# Design review of a minibinder against YhcF

The target is the DNA-binding transcriptional regulator YhcF (GntR family) from Micrococcales, possibly a single domain of it.

Target sequence: MILSVTPEGGSPARQIHDQISGLITTGRLGRGERLPSVRQLAADLAVAPGTVAKAYRSLEADGLLVTRVGSGTRVSDEAAPVSSAVAQAARHLATAARDEGLSLEDALRVLRSTW

Starting binder sequence: MRKIYFVRLRFPDDGTEVPAYIVLDGNKASIVILNSDGPNSREPKSASATATDKSVTVTLDGRSVEISKEELDSPNYDFDLKNQ

Backbone model:
Amino acid sequence: MILSVTPEGGSPARQIHDQISGLITTGRLGRGERLPSVRQLAADLAVAPGTVAKAYRSLEADGLLVTRVGSGTRVSDEAAPVSSAVAQAARHLATAARDEGLSLEDALRVLRSTW
Amino acid sequence: MRKIYFVRLRFPDDGTEVPAYIVLDGNKASIVILNSDGPNSREPKSASATATDKSVTVTLDGRSVEISKEELDSPNYDFDLKNQ
Repeated sequence: MILSVTPEGGSPARQIHDQISGLITTGRLGRGERLPSVRQLAADLAVAPGTVAKAYRSLEADGLLVTRVGSGTRVSDEAAPVSSAVAQAARHLATAARDEGLSLEDALRVLRSTW
Repeated sequence: MRKIYFVRLRFPDDGTEVPAYIVLDGNKASIVILNSDGPNSREPKSASATATDKSVTVTLDGRSVEISKEELDSPNYDFDLKNQ
């Protein structure tokens, strides 16, 4: 899973929030795993530190991250990823869509239509 | 533009895993290790990444894997390190 900020994707903080939430929900970031510091991730994404801080606070408010002074930010032990069957099905859809050159938006439209 | 790829790198000798992310900006790459406290985790003493126009090579404690940019864009995030 890729993490990136684009001009077309809406506010940078919202993009970071949604993408990290997806990593946690699919189990790619597991319970108790460390996230990078706000400063490190901001440097690596080339965004302002305040942008990353806002996203992390929003993920904390959702119960997905826990931050402790001196020990950093981690995925909450209360995070509940989807089942491996659902995560695997999502990987299969993503692979097929990418193989056909579909955008994420196209793949989401396909999923919505079959729901 | 810069892209971050969350990966999990597995050592061949004992099957221990290292969560990390690769920062990719054109042909410049670096890797950031995400420490884990689990019993299957390993904290490498050295880590580096290099890139070409087609691939990224990650090296942890003298073991490497070459990952094509096409593979990085795929949903797969588990990669096995190989002996040098």

All structures and effects on binding described here are computer predictions, not measurements.

Trial 1. Bearing Pro19His + Asp78Tyr, the binder is predicted to bind more strongly than the starting design. On the binder's second strand, Pro19 only grazes target Glu33, whereas histidine packs against it. Binder position 78 makes no lasting contact with either side chain, and binder Phe6 loses a backbone hydrogen bond to target Met1. Histidine plausibly helps by giving the glutamate a polar neighbor, though its effect is not isolated. This design becomes the incumbent.

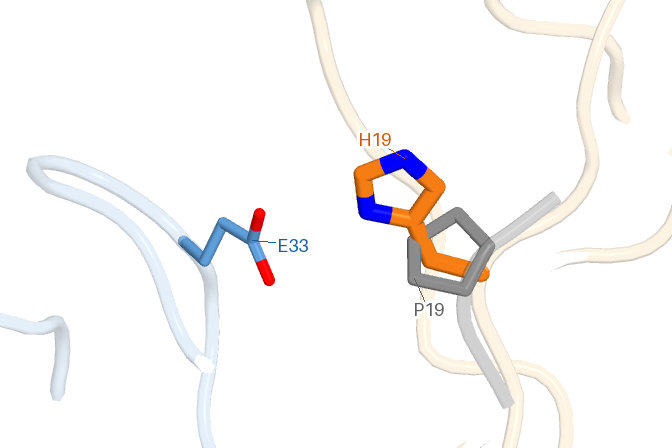
Pro19His beside target Glu33, with the old side chain gray, the new one orange and the target's residues blue. These views use one predicted model apiece and draw its polar contacts as dashes; only those that persist from model to model count as bonds in the text.

Trial 2. Against the incumbent, Phe6Tyr + Asp37Leu is predicted to lose on binding. On the binder's first strand, Tyr6 keeps phenylalanine's packing against target Leu3, Leu23 and Leu29 and regains the backbone bond to target Met1. In a binder loop, Asp37 forms salt bridges with target Arg34 and Arg74, while leucine finds no stable partner. The lost charge pairing is a likely cost, and a hydroxyl among leucines may be another. Neither replacement is kept.

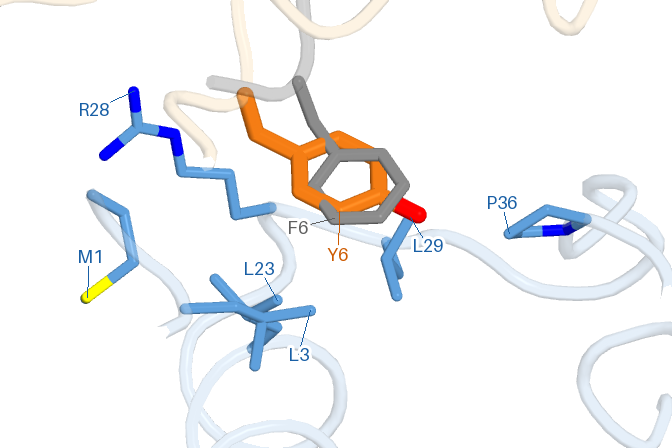
Phe6Tyr with target Met1, Leu3, Leu23, Arg28, Leu29 and Pro36.

Trial 3. A first look at Ile4Val + Phe6Tyr suggests weaker predicted binding. Binder Ile4 pairs its backbone with target Leu3 and packs against target Leu3, Asp44 and Leu45. Valine, one carbon smaller, adds a backbone bond to target Ile2 but no longer reaches Asp44. Binder Tyr6 again sits against the three leucines. It appears in both setbacks, which casts suspicion on its hydroxyl without clearing valine. The incumbent stays.

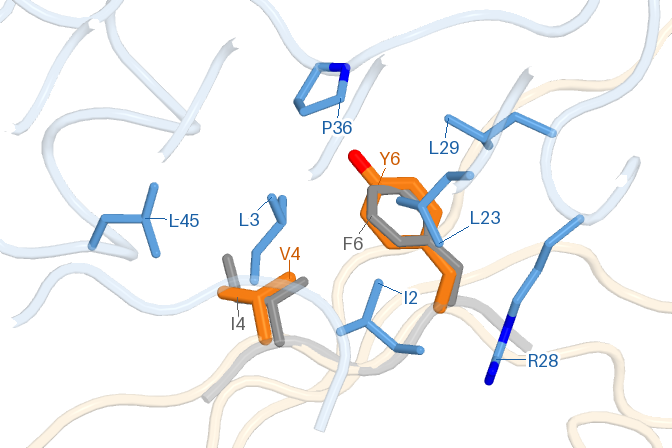
Ile4Val + Phe6Tyr with target Ile2, Leu3, Leu23, Leu29 and Leu45 among the surrounding residues.

Trial 4. With Val23Ile + Val32Trp, the binder is predicted to bind far less strongly. Ile23, on the binder's second strand, packs against target Asp44 just as valine does. On the third strand, Val32 brushes target Gln40 and Asp44, and tryptophan rests on Gln40 alone. These contacts do not explain so large a drop, although extra bulk may crowd the binder's sheet against this target helix. Both valines stay.

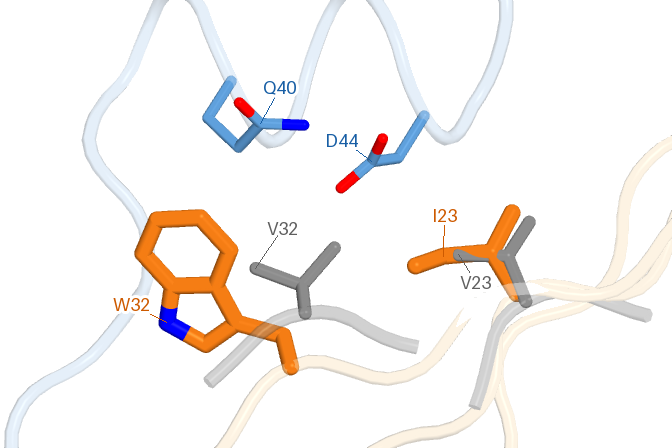
Val23Ile + Val32Trp beside target Gln40 and Asp44.

Trial 5. Compared with the incumbent, Gly38Leu + Pro75Gly wins on predicted binding. Both lie in binder loops. Gly38 has no lasting contact, while leucine packs against target Gly32 and Glu33. Pro75 rests on target Arg91, and glycine trades that for a backbone hydrogen bond to target Arg28, perhaps because it frees the loop to bend. Binder His19 and Asn35 gain hydrogen bonds to target Glu33 and Arg34 respectively, while binder Arg8 loses one to the Arg28 backbone. A closer fit along this target loop may explain the gain, and both replacements carry forward.

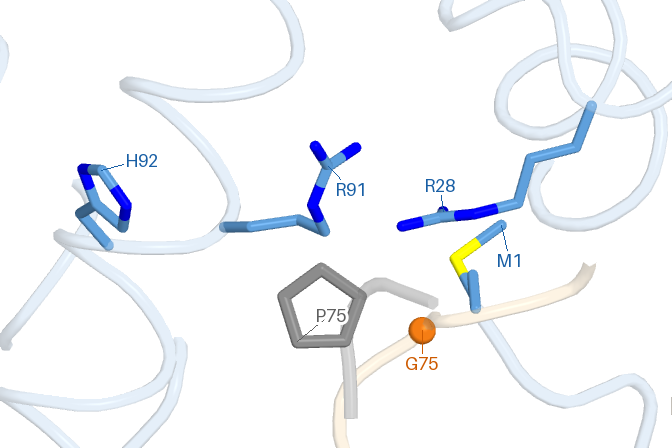
Pro75Gly with target Met1, Arg28, Arg91 and His92.

Trial 6. On a quick pass, Tyr5Trp + Phe6Leu appears to hurt predicted binding. Trp5, on the binder's first strand, packs against target Ile2 as tyrosine does. Binder Phe6 now spans target Leu23, Leu29 and Pro36, but leucine reaches only the first two. Binder Arg2 also loses its hydrogen bond to the backbone of target Asp44. Being hydrophobic may not be enough at position 6, where the ring's reach seems useful. The pair is dropped.

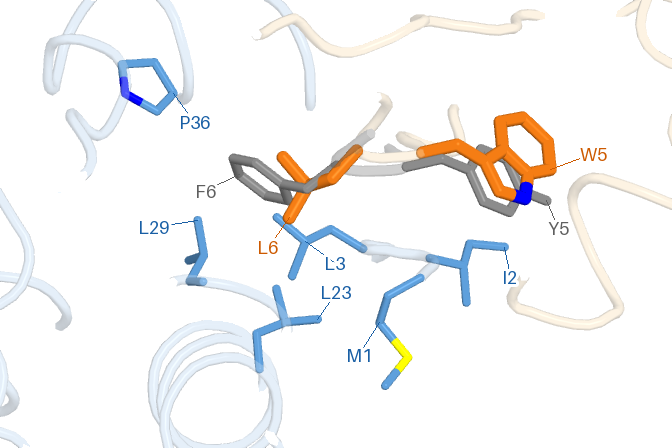
Tyr5Trp + Phe6Leu with target Met1, Ile2, Leu3, Leu23, Leu29 and Pro36.

Trial 7. Carrying Lys28Arg + Tyr77Ser, the binder is expected to bind with about the same strength. Position 28, on the binder's third strand, stays positive and has no stable contact either way. In a binder loop, Tyr77 packs against target Arg28, which serine only skims, and binder His19 loses its hydrogen bond to target Glu33. Neither interaction looks essential. The incumbent stands.

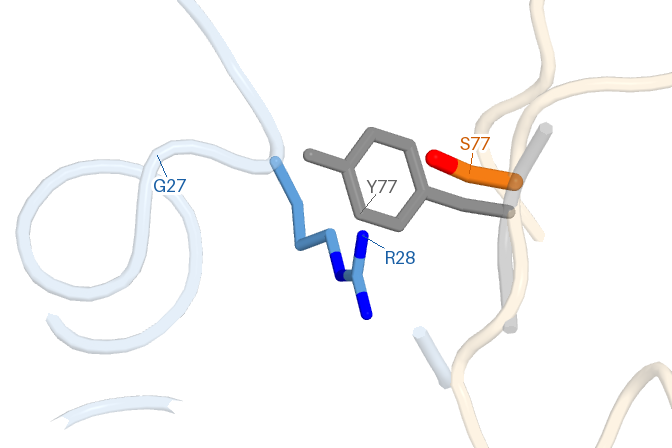
Tyr77Ser beside target Gly27 and Arg28.

Trial 8. Against the incumbent, Asp73Glu + Tyr78Asn is a predicted tie. In the binder's helix, Asp73 grazes target Ile2, and the longer glutamate packs against it. Binder position 78 still has no lasting contact. Binder Arg8 recovers its bond to the backbone of target Arg28, while binder Arg2 loses its bond to that of target Asp44, so small changes may cancel. Nothing carries forward.

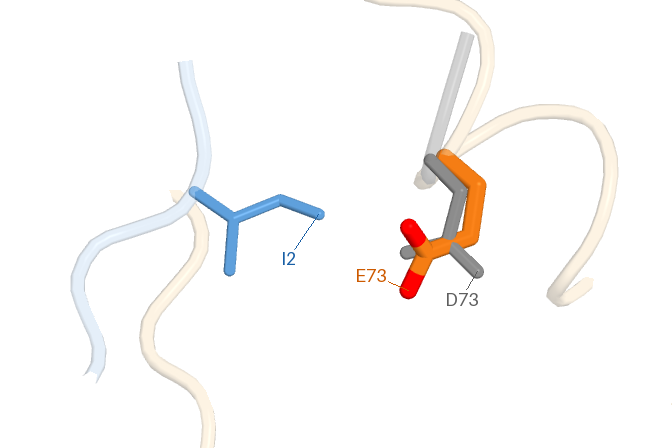
Asp73Glu beside target Ile2.

Trial 9. At first look, Lys28Arg + Asp73Glu seems neutral for predicted binding. Binder Arg28 again finds no partner. Binder Glu73 this time only brushes target Ile2 and Arg98, so its packing in the previous trial is not dependable. Both replacements conserve charge at the margin of the interface or beyond it, which fits the tie. Neither is adopted.

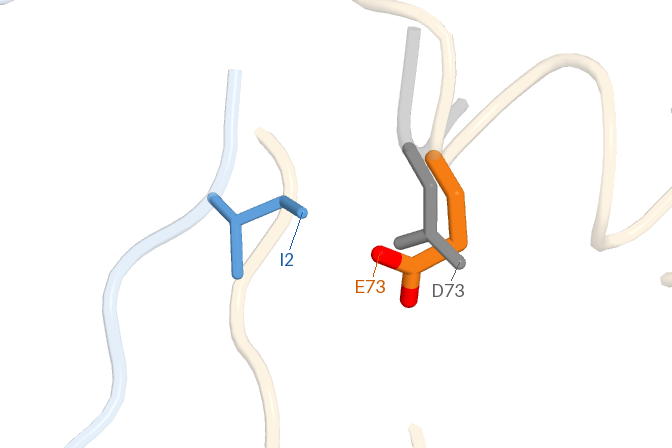
Asp73Glu with target Ile2 alongside.

Trial 10. Bearing Asp73Glu + Tyr77Ser, the binder has essentially unchanged predicted affinity. Binder Glu73 grazes target Ile2 as aspartate does, and binder Ser77 gives up most of tyrosine's contact with target Arg28. Binder Arg8 regains the bond to the Arg28 backbone, while binder His19 loses the one to target Glu33. The length of the acid at position 73 appears to matter little, and the incumbent remains.

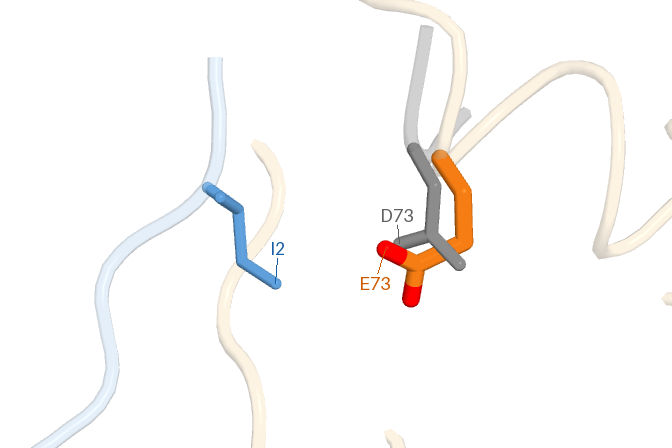
Asp73Glu next to target Ile2.

Trial 11. Set against the incumbent, Phe6Trp + Leu34Tyr is predicted to lose heavily. Binder Trp6 keeps phenylalanine's three partners and adds target Leu3. In a binder loop, Leu34 packs against target Pro36; tyrosine extends this to target Arg34 and Leu35 and hydrogen-bonds to target Glu33. The added contacts give no account of the loss. One or both larger rings may strain a fit that is already snug, and both are discarded.

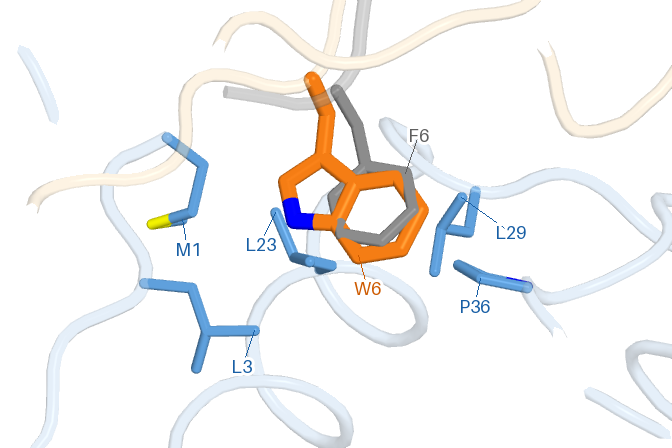
Phe6Trp with target Met1, Leu3, Leu23, Leu29 and Pro36.

Trial 12. A quick pass on Val32Ala + Leu34Gly shows much weaker predicted binding. Binder Val32 lightly touches target Gln40 and Asp44, and alanine keeps only a trace of the Gln40 contact. Glycine at binder position 34 has no side chain to lay against target Pro36. Binder Ile4, Phe6 and His19 also lose their packing on target Leu3, Pro36 and Glu33, respectively. The spread of these losses suggests that the two original side chains, or one of them, help seat the whole sheet. Both are retained.

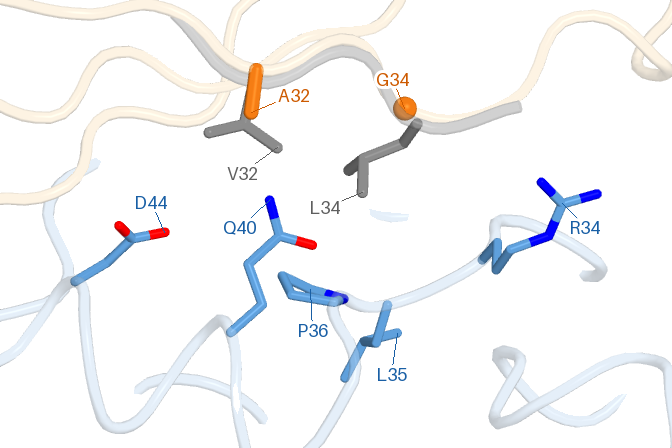
Val32Ala + Leu34Gly with target Arg34, Leu35, Pro36, Gln40 and Asp44.

Trial 13. With Arg2Tyr + Asp73Asn, the binder is predicted to bind less strongly. Near the binder's N-terminus, Arg2 hydrogen-bonds to the backbone of target Ala43 and Asp44. Tyrosine instead packs against target Leu45 and Ala46. Binder Asn73 grazes target Ile2 as before. Arginine suits the exposed carbonyls at the end of a helix, so its loss is the likelier cause, though removing the charge at 73 may contribute. The incumbent is unchanged.

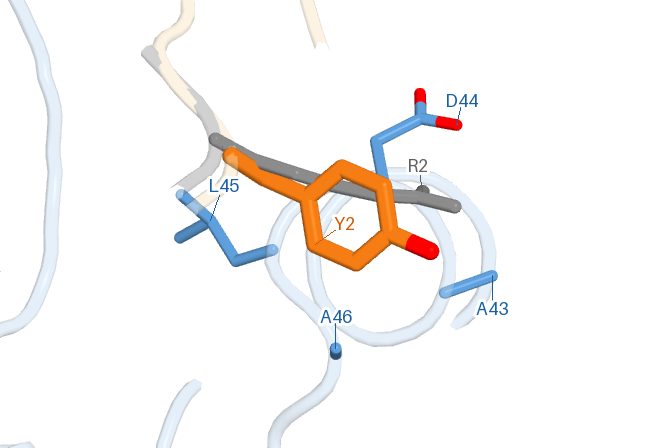
Arg2Tyr with target Ala43, Asp44, Leu45 and Ala46.

Trial 14. Against the incumbent, Asn35Lys + Asp37Pro loses on predicted binding. Binder Asn35 makes a backbone hydrogen bond to target Arg34, whereas lysine packs against that arginine and brings like charges together. Proline replaces the salt bridge from binder Asp37 to target Arg74 with packing on target Gly32. Binder Phe6 and Leu34 both leave target Pro36. Together with trial 2, this suggests that the binder loop should stay negative opposite these arginines. Neither replacement survives.

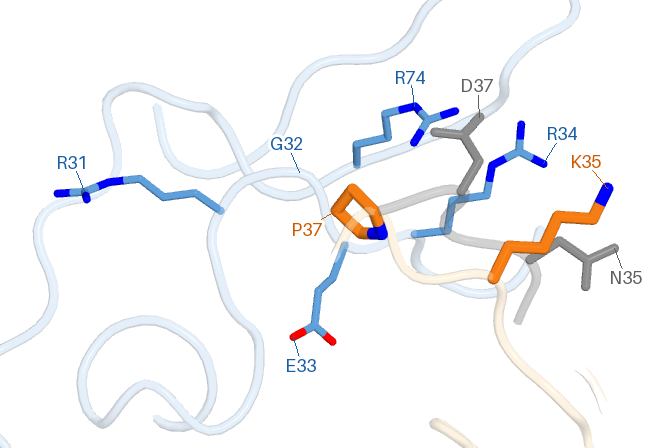
Asn35Lys + Asp37Pro with target Arg31, Gly32, Glu33, Arg34 and Arg74.

Trial 15. A first look at Tyr77Ser + Tyr78Asn points to stronger predicted binding. Binder Ser77 again only skims target Arg28, and Asn78 has no lasting contact. Binder His19 loses its hydrogen bond to target Glu33, but binder Arg8 now bonds to the backbone of both target Gly27 and Arg28. Each replacement has appeared in ties with other partners, so the benefit may need both. Their own contacts do not explain it, though removing two rings might let Arg8 settle against the target loop. This design becomes the incumbent.

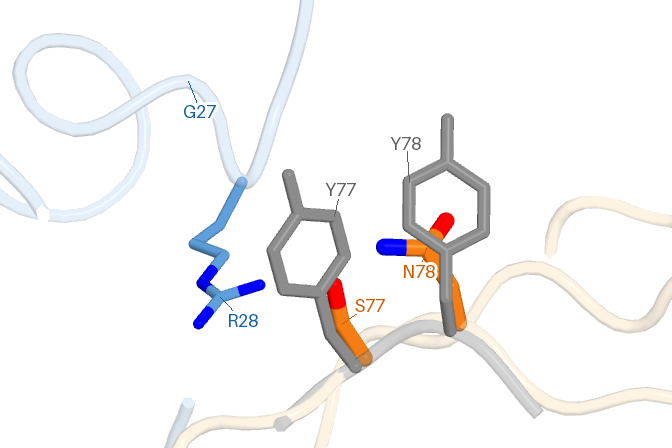
Tyr77Ser + Tyr78Asn with target Gly27 and Arg28.

Trial 16. Bearing Val32Gly + Ser77Tyr, the binder is expected to bind less strongly. Binder Val32 now packs against target Gln40, a contact glycine cannot keep. Binder Tyr77 returns to target Arg28, and binder His19 recovers its bond to target Glu33. However, binder Arg8 and Ser36 lose their bonds to the backbone of target Gly27 and Arg34, and binder Ile4 loses its packing on target Leu3. Either replacement could be responsible, and both are set aside.

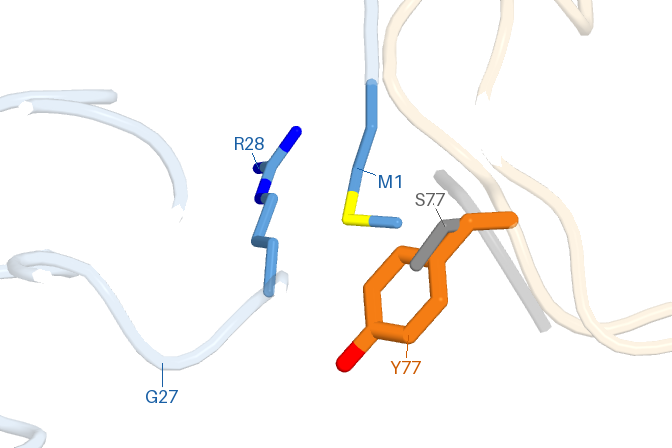
Ser77Tyr with target Met1, Gly27 and Arg28.

The best design overall comes from trial 15 and carries Pro19His + Gly38Leu + Pro75Gly + Tyr77Ser + Asp78Asn relative to the start. Its predicted binding is far better than the starting design's, and its interface is modelled with confidence.

Final binder sequence: MRKIYFVRLRFPDDGTEVHAYIVLDGNKASIVILNSDLPNSREPKSASATATDKSVTVTLDGRSVEISKEELDSGNSNFDLKNQ

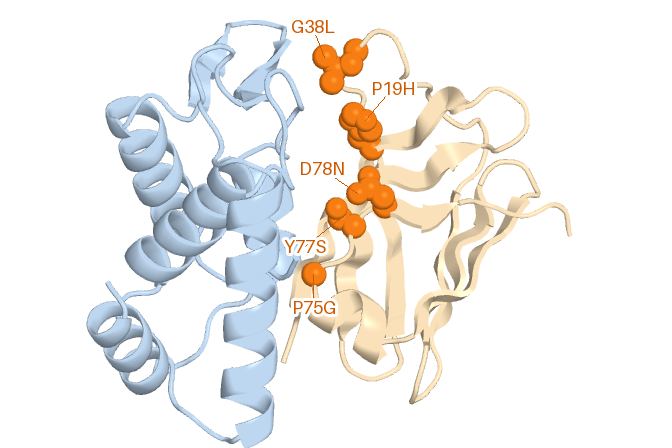
The whole final complex, with the target pale blue, the binder pale orange and the side chains that differ from the start as orange spheres.

The predictions favor a binder whose first strand pairs with the target's N-terminal segment and presents closely fitted hydrophobic side chains: Ile4 against target Leu3 and Leu45, and Phe6 against target Leu3, Leu23, Leu29 and Pro36. Binder Val32 and Leu34 support this core at target Gln40 and Pro36. Binder Val23 and Tyr21 meet target Asp44, although Tyr21 is never varied.

Around the core, the predictions favor arginine at binder positions 2 and 8 for the target's backbone carbonyls, with Arg8 also pairing with target Glu33, and an acid at 37 facing target Arg34 or Arg74. Binder His19, Leu38 and Gly75 line the target loop from Arg28 to Glu33, and small polar residues at 77 and 78 do best together. Conservative changes at binder positions 28 and 73 make little difference.

Since every replacement comes paired with another, the cautions are inferences. The predictions argue against tyrosine, leucine or tryptophan at binder position 6, against enlarging or shrinking 32 and 34, and against removing Arg2 or Asp37 or placing a positive charge at 35.